Q: What is the target, and where does the binder sit?

A: It is a winged helix-turn-helix transcriptional regulator from Methanobrevibacter. The site spans strands, loops and neighbouring helices, which a 68-residue minibinder meets with two helices and an acidic N-terminal loop. All structures and outcomes here are computed predictions, untested by experiment.

Q: These are the starting sequences.

Target: MASLQKTLASWNLLEIKDKELLNFLVGREGGKTSILILDLILQKPYNKNQIARQLGLDYNTVNYHIKIMCDHNYVTAERFEKSVFYYPTEKFNKARHEYTILKEYVLNR

Binder: EDEDEDEEDEDELGDEILELISAEFGQEIQKAWLQYINSGNTAEAFRAYIRAFREFYEEELREREERQ

This is the structural model for those sequences.
């Protein structure tokens, strides 16, 4: 606990106002993988197969993370032809500043 | 009714066309996305992406059907 508090303070995490995002990225297992996927779809929309191939991830892993992101309304889906494309929502796009802070913590801890 | 069954179609031909378009025109199509996503309008960014993508996709599909 003391070590976590010191780490949070040094990365300015105690000032994070978006507690949902904090818990999503830091407070659960798999936050690093979620970050890889989120960074990818910030570059352009992807379908789940494209995400899996680009990141070298198992499809079921991608599907799990995408479902949770959609449940949090961070990512939304839209069909084009016979494929479903995923892209970030306005909710997530508005949270990008704190996302960047939390990402640096998760990736460098 | 199980709405989750049809969440994503696994059409291999569509995937081939998607990969071809992405490889050959991905930079041009990505520009449409980037034009709007940095302004904070993600729905418009997606519409711009799909608008750019649709023309190439439909042309490639027509060409494959003509080769049959």
């Amino acid at each position: 606990m003391a070590s976590l508090q010191k780490t949070l303070a040094s990365w300015n995490l105690l000032e994070i106002k978006d507690k949902e995002l904090l818990n999503f990225l830091v407070g659960r297992e798999g936050g690093k993988t979620s970050i890889l996927i989120l960074d990818l779809i910030l570059q352009k929309p992807y379908n789940k197969n494209q995400i899996a191939r680009q990141l070298g991830l198992d499809y079921n892993t991608v599907n799990y993370h995408i479902k949770i992101m959609c449940d949090h309304n961070y990512v939304t889906a839209e069909r084009f032809e016979k494929s479903v494309f995923y892209y970030p929502t306005e909710k997530f796009n508005k949270a990008r500043h704190e996302y960047t802070i939390l990402k640096e913590y998760v990736l460098n801890r | 009714e199980d709405e989750d069954e049809d969440e994503e179609d696994e059409d291999e031909l569509g995937d081939e066309i998607l990969e071809l378009i992405s490889a050959e025109f991905g930079q041009e199509i990505q520009k449409a996305w980037l034009q709007y996503i940095n302004s904070g309008n993600t729905a418009e960014a997606f519409r711009a992406y799909i608008r750019a993508f649709r023309e190439f996709y439909e042309e490639e599909l027509r060409e494959r059907e003509e080769r049959q």

With this binder as the template, meaning the best design so far, what does T42A+F46L do?

A: Predicted affinity is much lower. In the template's second helix, T42 hydrogen-bonds to the backbone of target P88 and E90, while F46 rests against target P45, E78, F85 and Y87. The variant cannot be placed reliably, and either mutation could have disturbed this patch.

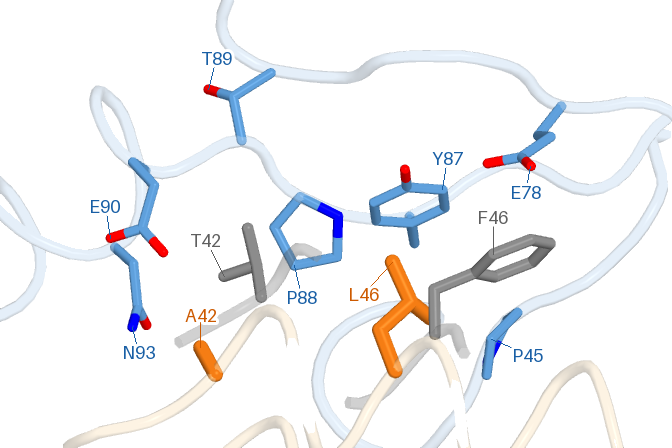
T42A+F46L overlaid on the template's pose near target P45, Y87, P88 and E90, with old side chains gray, new ones orange and target residues blue. In every panel, a dashed line is a polar contact in that particular model; some don't hold up in repeat predictions, and the text doesn't count them.

Q: What about D9E+T42A?

A: The pair is predicted to be harmful, and its binding position is uncertain. Binder D9, in the loop, only grazes target R79 and K82, and glutamate keeps its charge. T42A, which removes a hydroxyl and some packing surface, is the likelier cause.

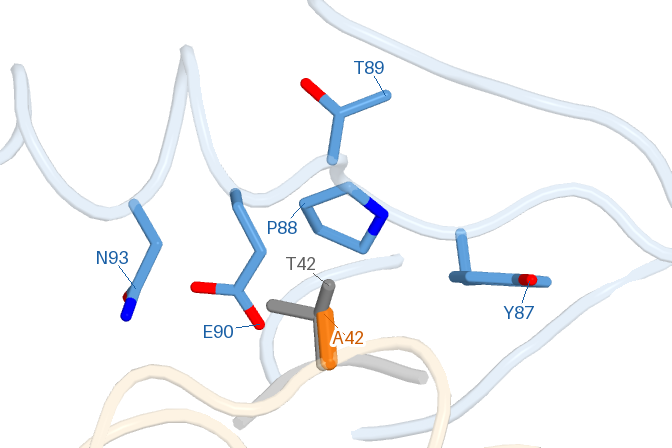
T42A beside target Y87, P88, T89, E90 and N93.

Q: How does G40S+Y57L fare?

A: It comes out behind in the prediction. Binder G40 lies between the helices, just reaching target E90 and N93, while Y57 in the second helix leans on target F80 and E81. Serine might strain the turn, or leucine fit poorly, but no dependable complex emerges to settle it.

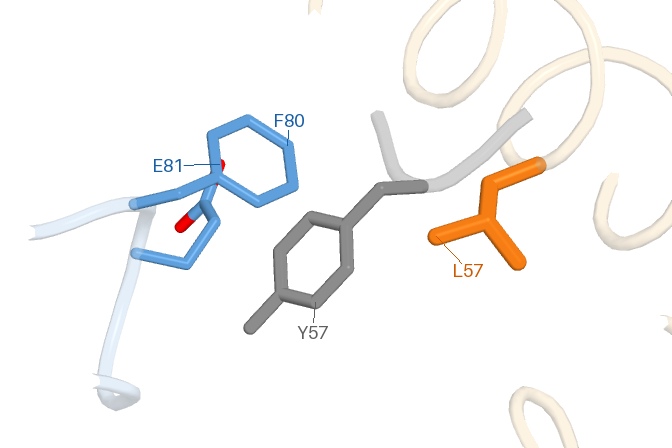
Y57L beside target F80 and E81.

Q: And W33L+A43M?

A: This trial falls far behind in the prediction, with no clear docking arrangement. Binder W33, in the first helix, hydrogen-bonds to the backbone of target L42 and covers target Q43, K44, P45, Y87 and P88. Leucine offers neither ring nor donor, a plausible cost. Methionine might also crowd target Y87 and E90, which binder A43 skims.

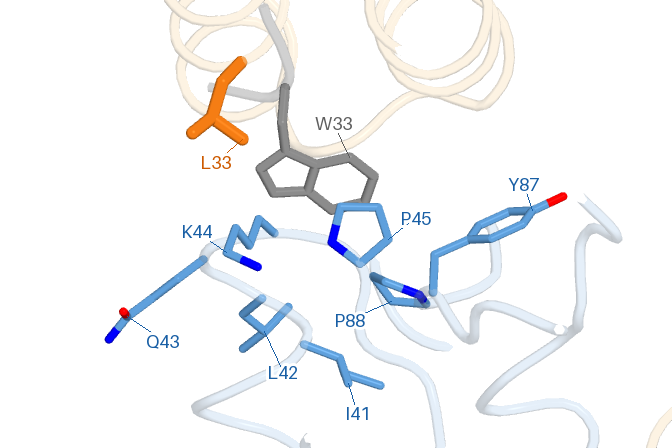
W33L among target L42, Q43, K44, P45 and Y87.

Q: What happens with E19Q+G40L?

A: Predicted affinity is lower. Binder E19, in the first helix, forms a salt bridge with target R53 that neutral glutamine cannot make. However, the flexible glycine in the binder's turn is also replaced, and without a trustworthy pose the cause stays open.

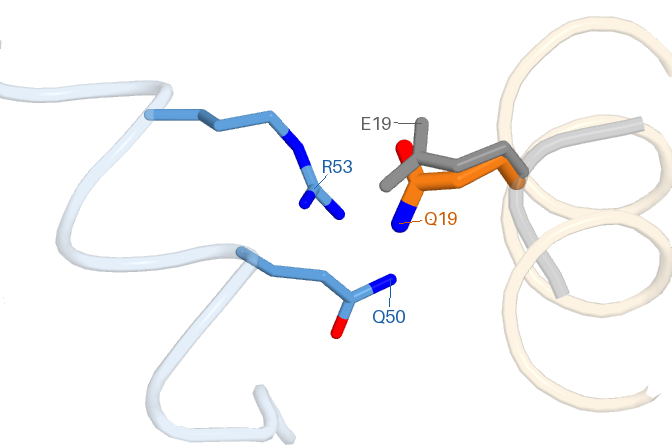
E19Q beside target Q50 and R53.

Q: What does W33F+F46N give?

A: It is predicted to be very harmful, leaving the binder's placement unresolved. Phenylalanine lacks the donor that binder W33 offers target L42, and asparagine is polar where binder F46 meets the rings of target P45, F85 and Y87. Both changes may contribute.

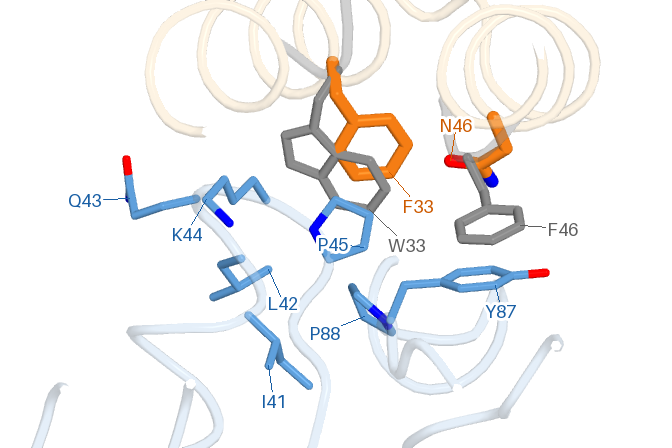
W33F+F46N overlaid on the template's pose near target L42, P45 and Y87.

Q: How about F53Q+Y57P?

A: Predicted affinity is far lower. Binder F53 and Y57 both lie against target F80. The new contacts are uncertain, but the mutations remove two rings, and proline probably disrupts the second helix as well.

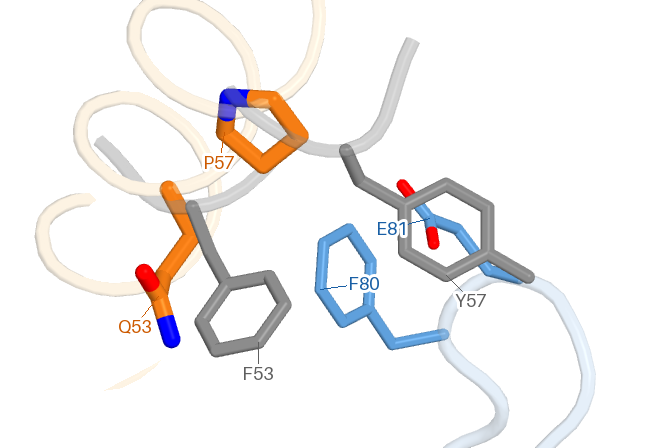
F53Q+Y57P beside target F80 and E81.

Q: And S22R+R54E?

A: The variant comes out behind in the prediction, without a reliable pose. Binder S22, in the first helix, brushes target Q50, and R54, in the second, rests on target F80. Arginine may be too bulky at position 22, or the new glutamate may repel nearby target E81.

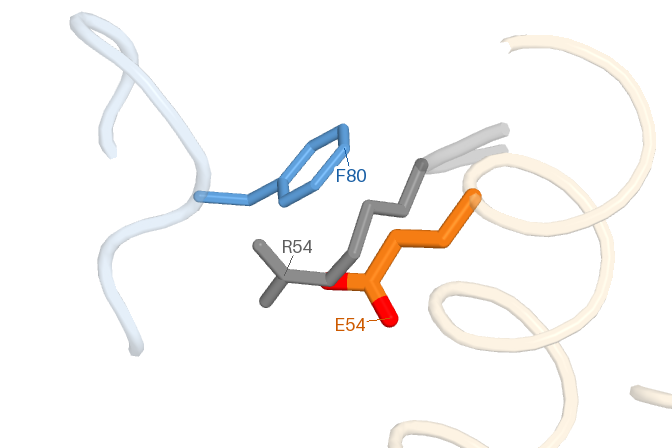
R54E beside target F80.

Q: What is the result of F46A+Y57F?

A: These mutations are predicted to be strongly harmful. Alanine removes the binder ring that meets target P45, E78, F85 and Y87, whereas position 57 loses only a hydroxyl. A gap at position 46 seems the likelier explanation, though the complex is too uncertain to show it.

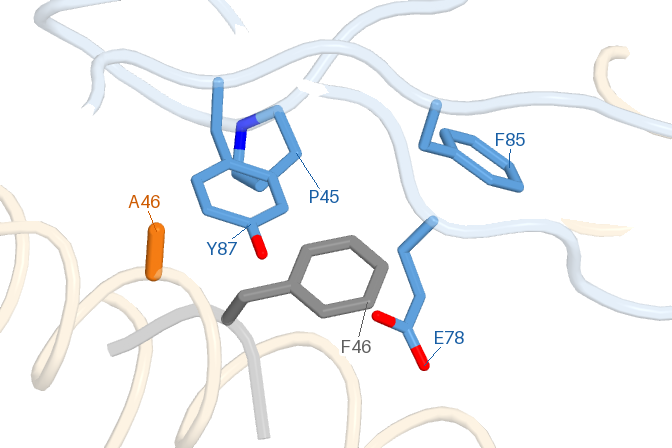
F46A among target P45, E78, F85 and Y87.

Q: How does E19D+W33Y compare?

A: It is predicted to be harmless but no better, so the template stays. The shorter binder D19 scarcely reaches target R53, losing the salt bridge. Binder Y33 still covers target Q43, K44 and P45, and hydrogen-bonds to the backbone of target I41 instead of L42. Gains and losses may cancel, or both may be small.

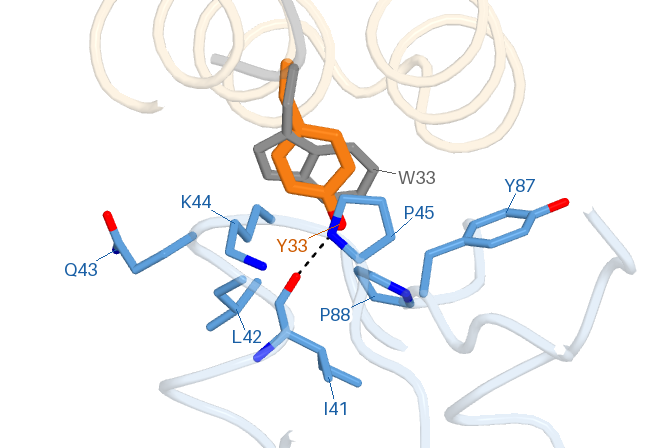
W33Y among target I41, L42, Q43, K44 and P45.

Q: What about E7Q+A43F?

A: Predicted affinity is lower, and the docking is unclear. Binder E7, in the loop, has only glancing contact with target R79 and V84, as does A43, in the second helix, with target Y87 and E90. Perhaps position 43 has no room for a ring.

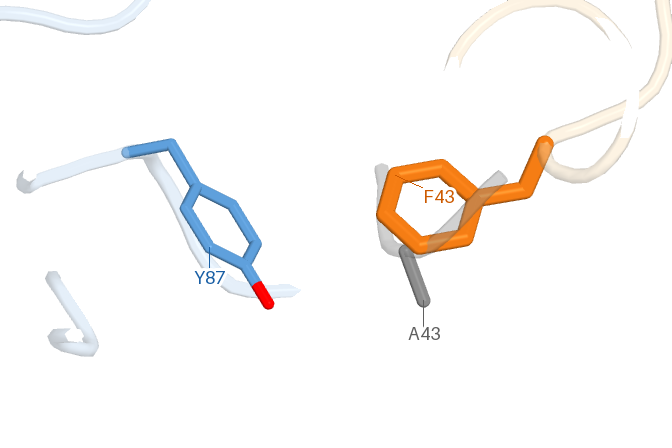
A43F overlaid on the template's pose beside target Y87.

Q: And D9K+Y57Q?

A: Predicted affinity is essentially unchanged, and the template is kept. Binder K9 finds no steady partner, while Q57 leaves target F80 and only grazes E81. The binder's loop shifts, with E8 losing its hydrogen bond to target Y59 and D4 gaining a salt bridge to target K67. The ring at position 57 appears dispensable, at least in this pairing.

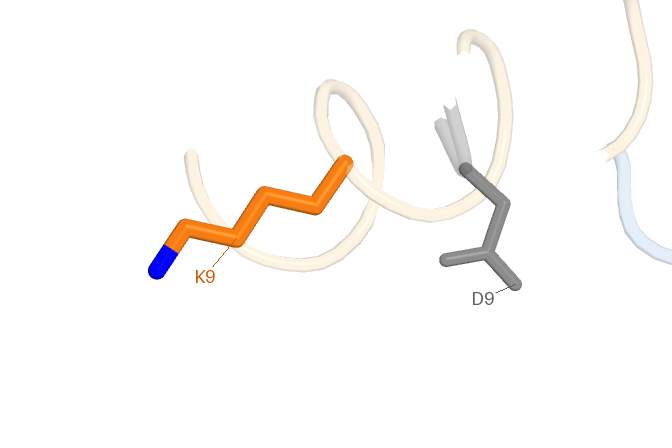
D9K with the old binder overlaid on the new pose and no target residue near enough to draw.

Q: What does E19S+Y49F do?

A: It lands far behind in the prediction, with no settled pose. Serine gives up the charge facing target R53. Binder Y49, in the second helix against target K44, P45 and F85, loses its hydroxyl. Since the E19D variant tolerates losing the salt bridge, that hydroxyl may matter, but the contacts do not explain so large a drop.

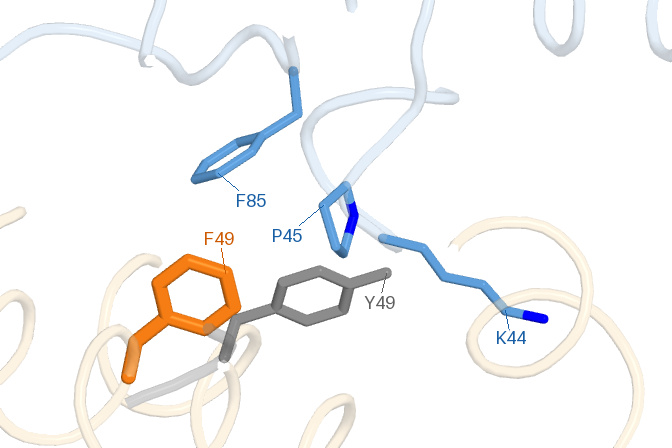
Y49F beside target K44, P45 and F85.

Q: How does E8Q+R54N fare?

A: The pair is predicted to be harmful, and its contacts cannot be read reliably. In the template, E8 hydrogen-bonds to target Y59 and R54 lies against target F80. The D9K+Y57Q variant does without that hydrogen bond, so suspicion leans toward shortening position 54.

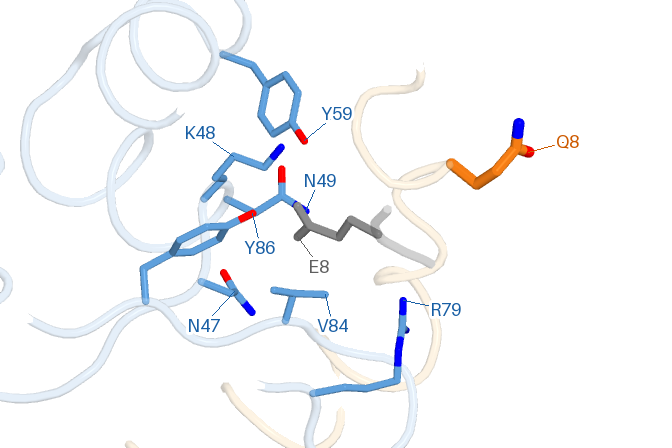
E8Q overlaid on the template's pose near target K48, Y59, R79 and Y86.

Q: What about E7L+F46Y?

A: Here predicted affinity is much lower. Binder E7 hardly meets the target, whereas F46 nestles among target P45, E78, F85 and Y87. An added hydroxyl might crowd that spot or be buried without a partner, although no firm pose supports either idea.

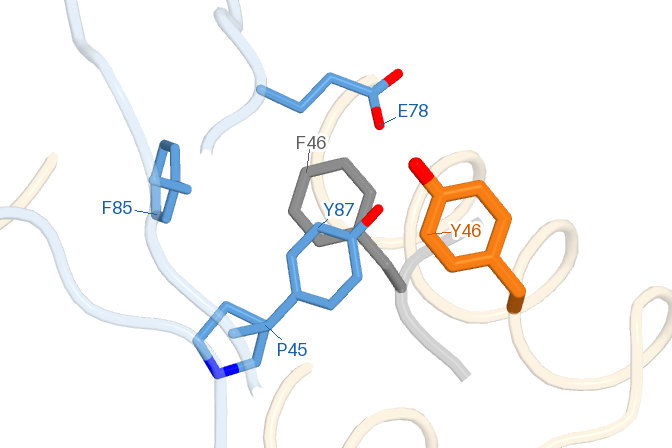
F46Y overlaid on the template's pose among target P45, E78, F85 and Y87.

Q: And L18I+W33Y?

A: Predicted affinity is much higher, and this becomes the template. In the first helix, binder L18 contacts target F85, while I18 reaches target F80 too. Binder Y33 again hydrogen-bonds to the backbone of target I41 and here keeps contact with target Y87. Binder E19 adds a hydrogen bond to target Q50. Because W33Y brings no gain alongside E19D, the benefit may come from isoleucine, or from having tyrosine with E19 intact.

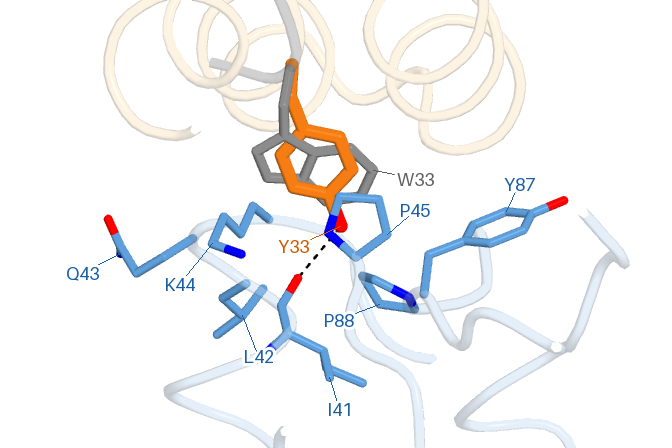
W33Y among target I41, Q43, K44, P45 and Y87.

Q: On that template, what does F46I+I50M do?

A: It is predicted to be helpful, and both mutations are carried forward. Binder I46 keeps contact with target P45, E78 and Y87 but gives up F85. One helical turn along, binder I50 meets only target F80, whereas M50 spans P45, F80 and F85. Flexible methionine may fill space the ring vacates, which could explain why this change at position 46 fares differently from the others. Binder R54 also gains a salt bridge to target E81, while T42 loses contact with target P88.

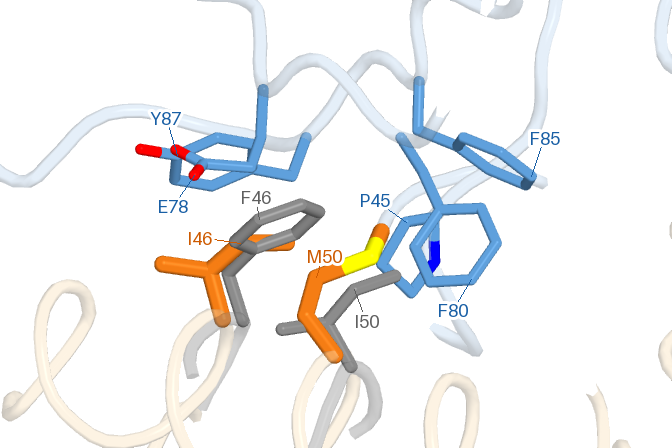
F46I+I50M among target P45, E78, F80, F85 and Y87.

Q: Which design is best overall?

A: The one carrying L18I+W33Y+F46I+I50M, which comes out far ahead of the start in the prediction, with a confidently modelled interface.

Final binder: EDEDEDEEDEDELGDEIIELISAEFGQEIQKAYLQYINSGNTAEAIRAYMRAFREFYEEELREREERQ

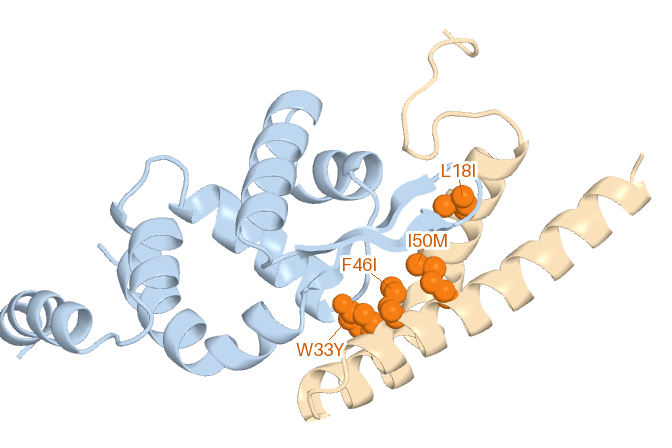
The whole final complex, with the target pale blue, the binder pale orange and the side chains changed from the start as orange spheres.

Q: What does this target want from a binder?

A: The predictions favor hydrophobic cover over target P45, F80, F85 and Y87, supplied by binder I18, I46 and M50 alongside the rings of Y49 and F53. At binder position 33, they favor an aromatic side chain that can hydrogen-bond to the target backbone. Around this core, the best design keeps a long acidic E19 facing target Q50 and R53, a compact T42 against target T89, E90 and N93, and a long basic R54 beside target F80 and E81.

Every trial pairs mutations, so lessons about single positions are inferences. With that caution, the predictions argue against bulk at binder position 43, replacing G40, T42 or Y49, and putting proline in the second helix. Binder positions 46 and 50 seem best chosen together: every variant that changes F46 while keeping I50 has far lower predicted affinity, whereas I46 with M50 is favored.